Engineer: How does a nanobody grip a surface where acidic side chains, which are costly to pull out of water, sit among hydrophobic ones? That is the problem at this largely helical site on UV DNA damage endonuclease from Cyanophyceae.

The target is: MNIHGGKGDRAQRLIQVIQNLPDEIRLRLTLENDEYAYSSEDILEVCHAAQIPMVFDAHHHVIHEQLESYDHPSVALMLAEAQKTWTIPEWQLVHISNGDKSFADPKHSDYIHLMPDCYKTVPWIEVEAKQKELAIAQLRTNWLDSRSIVRC

The starting nanobody is: QVQLVESGGGLVQAGDSLRLACAASGITFSDYSIGWFRQAPGKEREYIARIMRSGGPAYYADSVKGRYTISRDNAKNTAYLQMNSLKPEDTANYYCAARGRGSGGSGSGGFDYWGQGTQVTVSS

In silico complex, binder last:
Amino acid sequence: MNIHGGKGDRAQRLIQVIQNLPDEIRLRLTLENDEYAYSSEDILEVCHAAQIPMVFDAHHHVIHEQLESYDHPSVALMLAEAQKTWTIPEWQLVHISNGDKSFADPKHSDYIHLMPDCYKTVPWIEVEAKQKELAIAQLRTNWLDSRSIVRC
Amino acid sequence: QVQLVESGGGLVQAGDSLRLACAASGITFSDYSIGWFRQAPGKEREYIARIMRSGGPAYYADSVKGRYTISRDNAKNTAYLQMNSLKPEDTANYYCAARGRGSGGSGSGGFDYWGQGTQVTVSS
């Protein structure tokens, strides 16, 4: 189960809520950075404190940080830091979308035309594109040597 | 009443080193990540380095990677930028900035507080 941190919430409150959940729920949780309320650094801190995995979303990160490229150094840095929250590194999941009408558009495009270079080594990639399985088929052509498992 | 005060700038020759300091007051320093920016005359401000609140790994712009090191000392409420192998292209006004934890804020990557800057001039 993957959740975003929600708007208006403080990181300390989120940590306390997660820590007080029943183990059967908490052990299935992941947490994702979003484009407005919780930065990737905020979510990383919560995930470390609450001992749950972070799902890194590069598109949310570049919007929140007002960046112009998925290859900005902070993208690879935050990906590596998120990996440390996964007790089984082979299970690391990341998300990717592209902006619909502009690079920073929070609405999803039909296809993925831009991938972070650092995603080439990630085991699991969830693609958030309007054309779903068709977007994955196009992406597999563009990533012939990728070892990542790509899904919708 | 929050203040960030940069120091350590000056005139140096190419190849020299400088260490900038950013002293903070009026905040709980450990709750803030620290960024360094620079702006040369007639150019846009460049985001060059950031250290997370935890003091863990930092990131750097490609223009300074390998030459600059950001660090922090939470006991002294101070962040540092060690600048090695300086080039004339590094001539700029250098600013530190602090960003607290975001909850319910707009999607801005903006920083909450900024220093007034310290000038670094690198002659050939």
């Amino acid at each position: 189960m993957n959740i975003h941190g929600g708007k208006g919430d403080r990181a300390q409150r989120l940590i306390q809520v997660i820590q007080n959940l029943p183990d059967e729920i908490r052990l299935r949780l992941t947490l994702e950075n979003d484009e407005y309320a919780y930065s990737s650094e905020d979510i990383l801190e919560v995930c470390h404190a609450a001992q749950i995995p972070m799902v890194f979303d590069a598109h949310h990160h570049v919007i929140h940080e007002q960046l112009e490229s998925y290859d900005h150094p902070s993208v690879a840095l935050m990906l590596a830091e998120a990996q440390k929250t996964w007790t089984i590194p082979e299970w690391q999941l990341v998300h990717i979308s592209n902006g619909d009408k502009s690079f920073a558009d929070p609405k999803h495009s039909d296809y993925i035309h831009l991938m972070p270079d650092c995603y080439k080594t990630v085991p699991w990639i969830e693609v958030e594109a309007k054309q779903k399985e068709l977007a994955i088929a196009q992406l597999r052509t563009n990533w012939l040597d990728s070892r990542s498992i790509v899904r919708c | 009443q929050v203040q960030l005060v940069e120091s350590g700038g000056g005139l140096v020759q190419a190849g020299d080193s400088l260490r900038l300091a950013c002293a903070a007051s009026g905040i709980t320093f450990s709750d803030y990540s620290i960024g360094w920016f620079r702006q040369a005359p007639g150019k846009e401000r460049e985001y060059i380095a950031r250290i997370m609140r935890s003091g863990g790994p930092a990131y750097y712009a490609d223009s300074v990677k390998g030459r600059y090191t950001i660090s922090r000392d939470n006991a002294k409420n101070t962040a540092y930028l060690q600048m090695n192998s300086l080039k004339p292209e590094d001539t700029a006004n250098y600013y530190c900035a602090a960003r607290g934890r975001g909850s319910g804020g707009s999607g801005s990557g903006g920083f909450d507080y900024w220093g007034q800057g310290t000038q670094v001039t690198v002659s050939s």

Analyst: All the structures and binding effects here are computed predictions, and none is a measurement. Numbering runs sequentially along each chain, without an antibody scheme. Each round compares a swap with the parent sequence, the best design up to that point.

Engineer: What does S103K do in CDR3?

Analyst: Binder Ser103 hydrogen-bonds to the backbone of target Gly8 and Asp9. The calculation is indifferent to the swap, so serine stays. Lysine only grazes that region, suggesting those bonds contribute little.

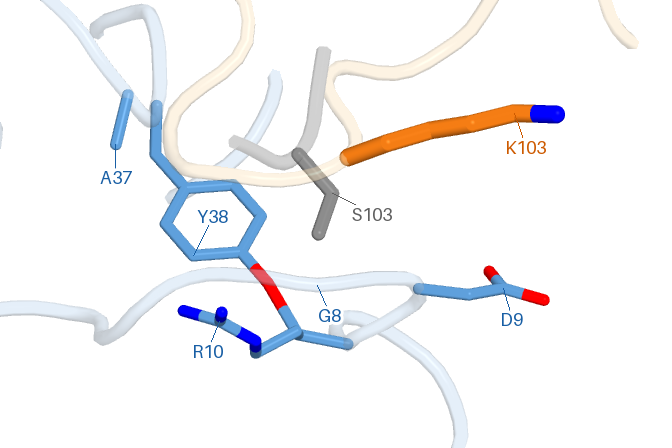
S103K near target Gly8, Asp9 and Arg10, with the old side chain gray, the new one orange and target residues blue. Throughout, dashed lines are the polar contacts of just the one model drawn; only those that persist from model to model count as bonds in the text.

Engineer: And S33G, in CDR1?

Analyst: Ser33 only brushes target Glu41. The swap is strongly disfavored by the calculation, and no reliable binding arrangement emerges. Serine may support the local binder structure, but its contacts don't explain the result.

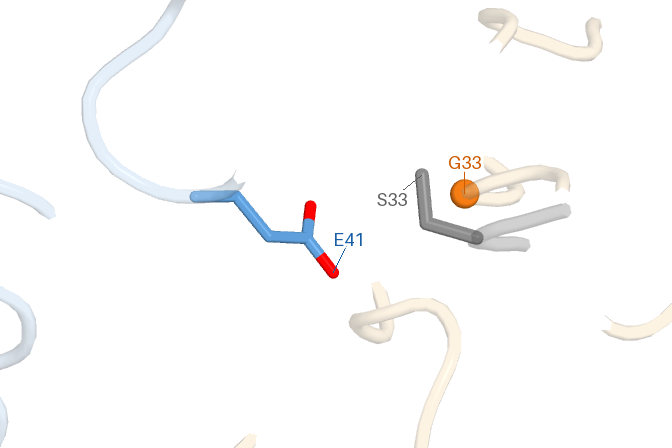
S33G beside target Glu41.

Engineer: How about G102P, in CDR3?

Analyst: The Gly102 backbone hydrogen-bonds to target Asp42. This is a predicted loss. Proline rests against Asp42 but has no amide hydrogen to donate, and it may restrict a loop shape that glycine allows.

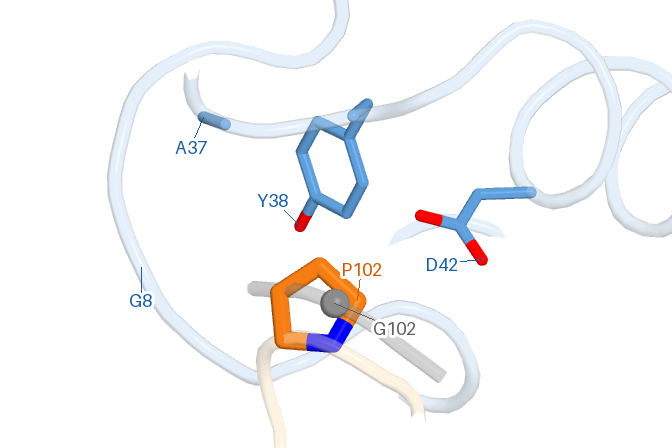
G102P near target Ala37, Tyr38 and Asp42.

Engineer: Further along that loop, what about G104S?

Analyst: Gly104 makes marginal contact with target Ala37. The calculation disfavors the swap. Serine only skims target Tyr36, while binder Met52 picks up target Leu77 and binder Tyr59 loses target Ser74. A short side chain may cost flexibility without reaching a useful partner.

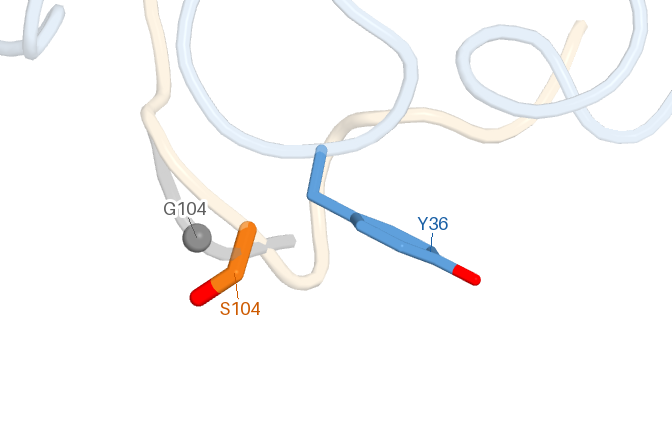
G104S beside target Tyr36, with the old binder laid onto the new pose.

Engineer: What happens with S108Q, also in CDR3?

Analyst: Ser108 lightly touches target His64 and Gln66. The prediction is essentially unchanged, and the parent sequence stands. Glutamine merely grazes Gln66, so the position seems peripheral.

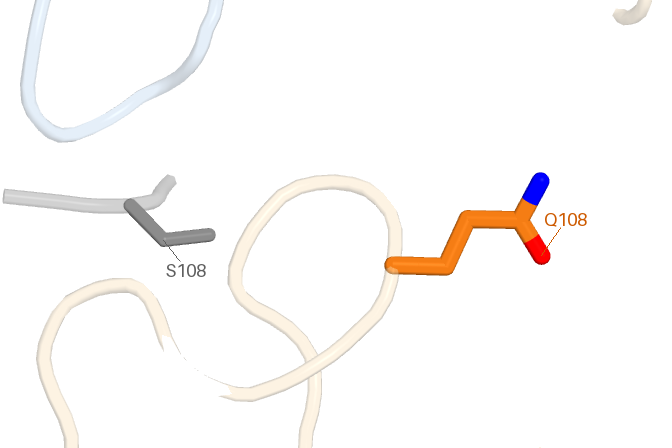
S108Q, with the old binder laid onto the new pose.

Engineer: And R99Q?

Analyst: Arg99, in CDR3, forms a salt bridge with target Glu65 and a hydrogen bond with target His64. The predicted loss is large, leaving no dependable model of the complex. Glutamine is shorter and neutral, so charge and reach probably matter here.

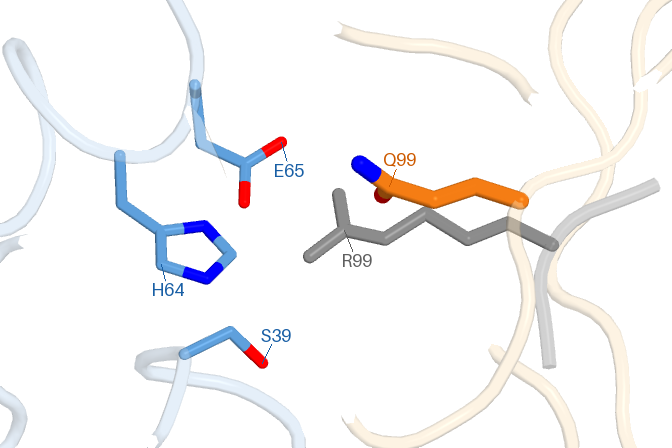
R99Q near target His64 and Glu65.

Engineer: Over in CDR2, what does R53L do?

Analyst: Arg53 makes salt bridges with target Glu41, Asp42 and Glu45, and its backbone hydrogen-bonds to Glu41. Leucine is heavily disfavored by the calculation, and the binder cannot be placed with confidence. A hydrocarbon side chain would presumably leave that acidic cluster uncompensated.

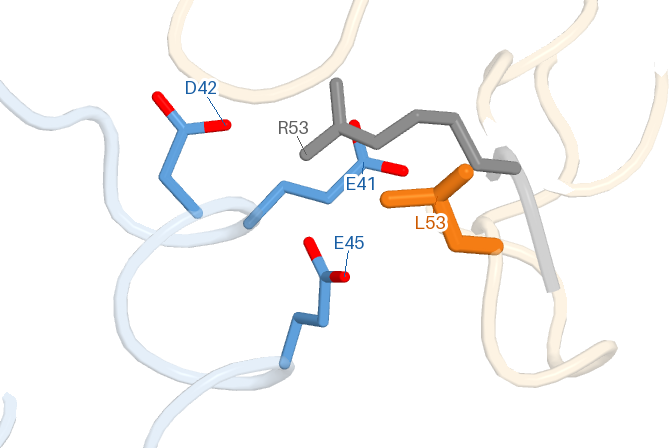
R53L with target Glu41, Asp42 and Glu45.

Engineer: How does Y59T fare in the same loop?

Analyst: Tyr59 lies against target His72, Pro73, Ser74 and Leu77. The swap brings a predicted loss. Threonine loses His72 while keeping the others, probably because it cannot span as much surface as the ring.

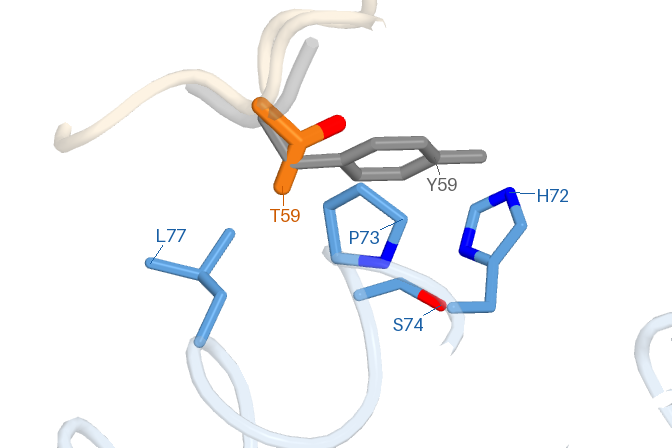
Y59T with target His72, Pro73, Ser74 and Leu77.

Engineer: What about G104R?

Analyst: Gly104 still has just its faint contact with target Ala37. This is a predicted gain, and G104R enters the parent sequence. Arginine lies against target Tyr36 and His64 and hydrogen-bonds to the backbone of target Ile63. The binder shifts, with its Gly105 and Ser106 forming backbone-to-backbone hydrogen bonds to target His64 and Glu65, respectively. Binder Tyr59 gives up target Ser74 and Leu77, and binder Arg99 loses its bond to His64. Arginine's reach seems to anchor CDR3 well enough to outweigh that.

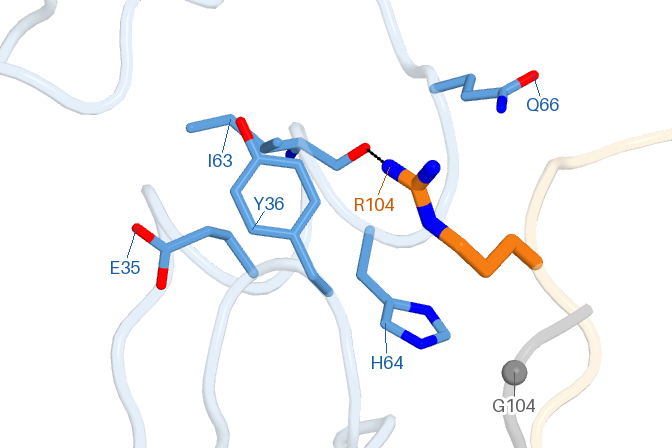
G104R near target Tyr36, Ile63 and His64, with the old binder laid onto the new pose.

Engineer: And S54V, in CDR2?

Analyst: Ser54 has no consistent partner on the target. Valine is favored by the calculation and joins G104R in the parent sequence. It nestles against target Leu44, Glu45 and His48, where its branched side chain likely buries helix surface that serine leaves open.

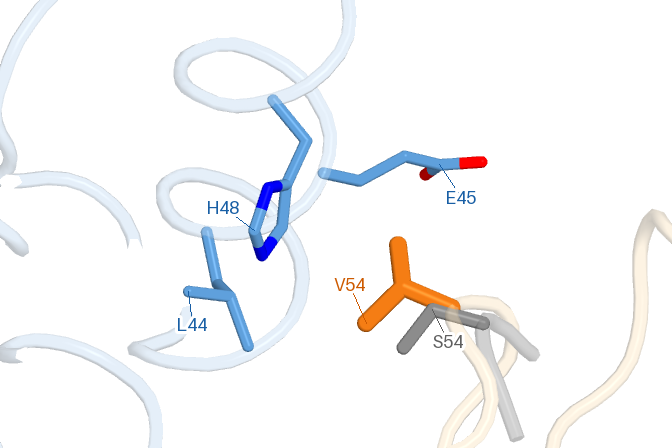
S54V with target Leu44, Glu45 and His48.

Engineer: What does G102P do in this parent sequence?

Analyst: Gly102 now only brushes target Asp42. The predicted loss is large, with no trustworthy placement of the binder. Since there is no hydrogen bond to lose this time, backbone restriction is the likelier cause.

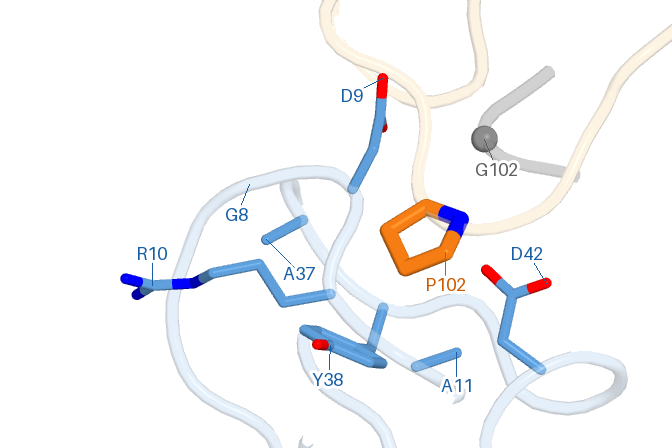
G102P near target Gly8, Ala37, Tyr38 and Asp42.

Engineer: How about S33L?

Analyst: Ser33 remains at the fringe of target Glu41. The calculation strongly disfavors leucine and settles on no clear complex. Bulk could crowd this spot, though it cannot account for the glycine result.

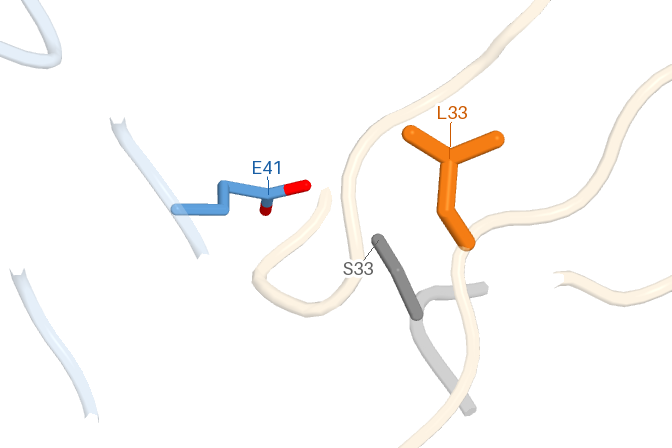
S33L beside target Glu41.

Engineer: What comes of M52R, in CDR2?

Analyst: Met52 sits against target Glu41, Leu44, Met78 and Glu81. The swap gives a large predicted loss and no reliable pose. Despite the nearby glutamates, Leu44 and Met78 make this patch partly hydrophobic, so burying a charge there is probably costly.

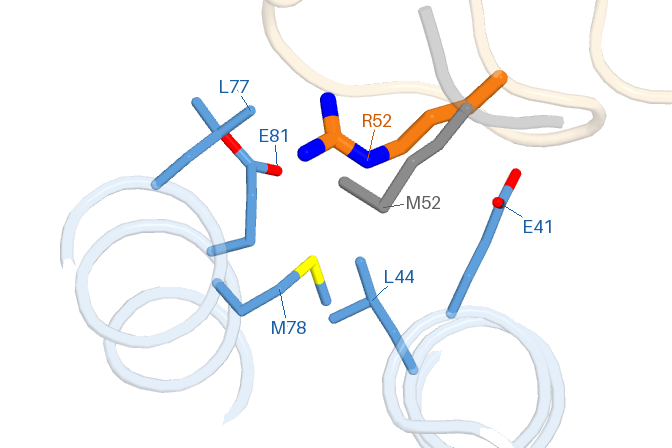
M52R among target Glu41, Leu44, Met78 and Glu81.

Engineer: And R101T, in CDR3?

Analyst: Arg101 forms a salt bridge with target Glu45. Threonine is sharply disfavored by the calculation. It just grazes target Asp42, apparently lacking the length and charge to pair with Glu45.

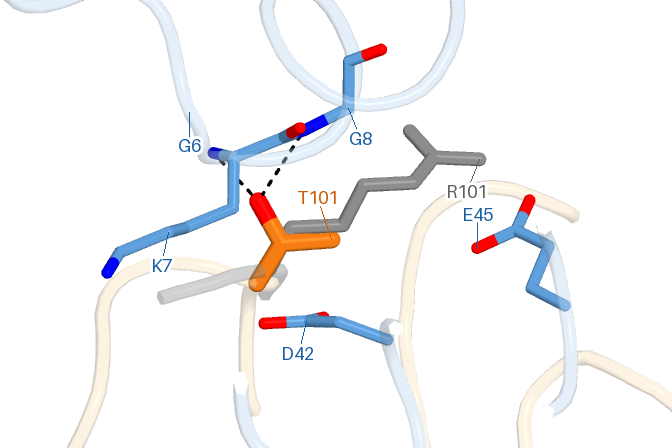
R101T near target Asp42 and Glu45.

Engineer: What about G102S?

Analyst: Gly102 has only its slight contact with target Asp42. The predicted loss is large, and the binder's position becomes uncertain. With both serine and proline disfavored, the loop may need glycine's backbone freedom or its small size.

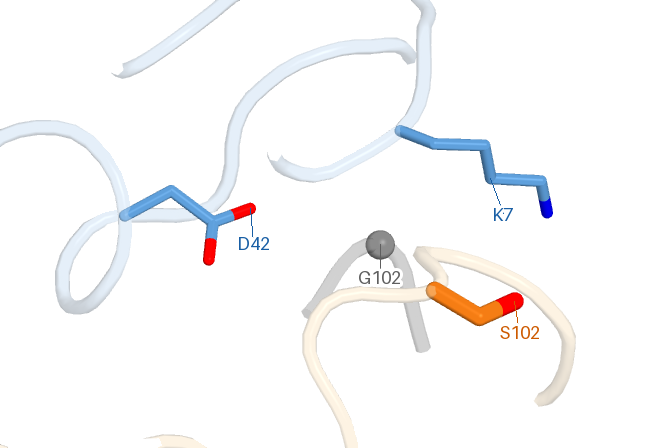
G102S near target Lys7 and Asp42, with the variant laid onto the earlier design's pose.

Engineer: How does S33N fare?

Analyst: Ser33, as before, scarcely meets target Glu41. Asparagine brings a large predicted loss, with no convincing complex. Smaller, hydrophobic and larger polar replacements all suffer, which suggests a structural role that the target contacts don't reveal.

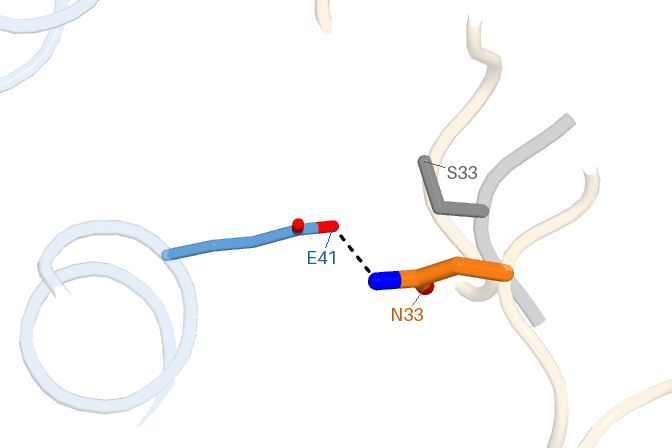
S33N beside target Glu41.

Engineer: What does R104N do?

Analyst: Arg104 contacts target Tyr36, His64 and the Ile63 backbone. The swap is strongly disfavored by the calculation. Asparagine instead hydrogen-bonds to target Arg10 and touches target Ala37, and the pose shifts. Binder Met52 trades target Leu44 and Glu81 for Leu77, while binder Arg53 trades its salt bridge with target Glu41 for a bond to that residue's backbone. Binder Arg50 gains a salt bridge with target Glu65. These contacts apparently cannot replace arginine's long anchor.

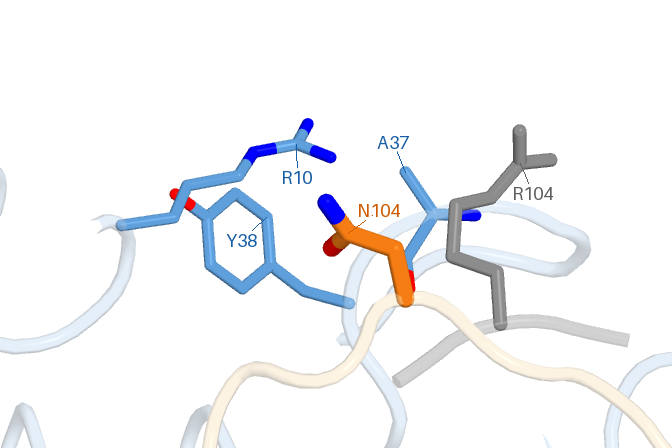
R104N near target Arg10, Ala37 and Tyr38, with the old binder laid onto the new pose.

Engineer: And G105N, next door?

Analyst: Gly105 bonds backbone to backbone with target His64. The result is a large predicted loss. Asparagine meets target Gln66, while binder Arg104 loses target Ile63 and His64, and binder Ser106 loses its backbone pairing with target Glu65. A side chain here probably stops the loop from lying close.

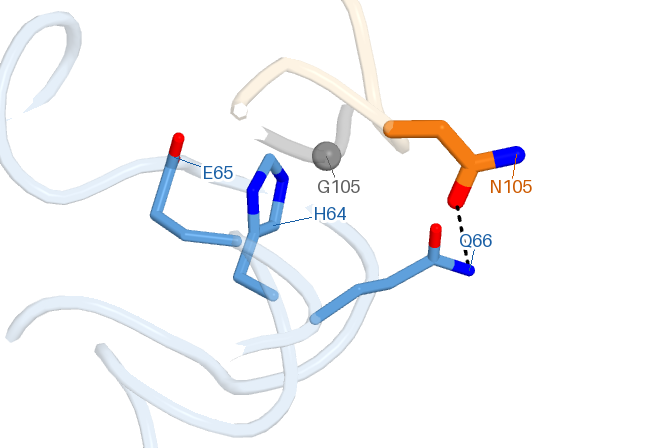
G105N with target His64, Glu65 and Gln66.

Engineer: Which design comes out best overall?

Analyst: The one carrying S54V and G104R. It shows a large predicted gain over the start, with moderate confidence in the modelled interface.

Its sequence is: QVQLVESGGGLVQAGDSLRLACAASGITFSDYSIGWFRQAPGKEREYIARIMRVGGPAYYADSVKGRYTISRDNAKNTAYLQMNSLKPEDTANYYCAARGRGSRGSGSGGFDYWGQGTQVTVSS

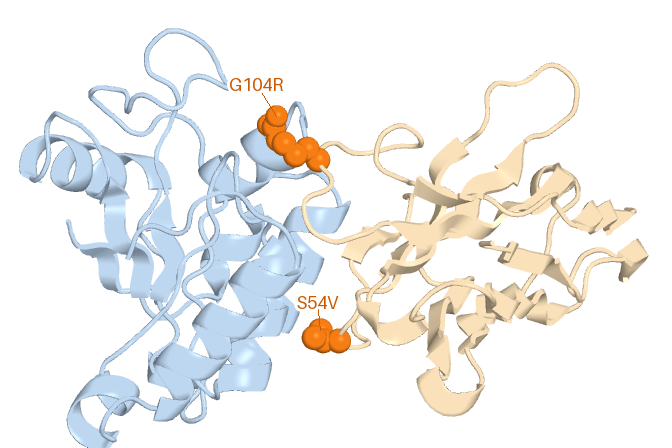
The final complex, with the target pale blue, the binder pale orange and the changed side chains, Val54 and Arg104, as orange spheres.

Engineer: So what does this target want from a binder?

Analyst: The predictions favor arginines facing its acids: binder Arg53 at target Glu41, Asp42 and Glu45, Arg99 at target Glu65, and Arg101 at target Glu45. Binder Arg50 also pairs with target Glu41, though no swap tests it.

They favor hydrophobic side chains alongside, with binder Met52 and Val54 around target Leu44, and the ring of binder Tyr59 on target His72 and Pro73. In CDR3, they favor a long arginine at 104 reaching target Tyr36, Ile63 and His64, followed by Gly105 and Ser106 pairing with the target's backbone.

Binder positions 103 and 108 tolerate the swaps tried. The predictions argue against neutralizing the tested arginines, putting arginine at 52, shrinking Tyr59, or replacing Ser33, Gly102 or Gly105, small residues that appear to matter for shape even where they touch the target very little.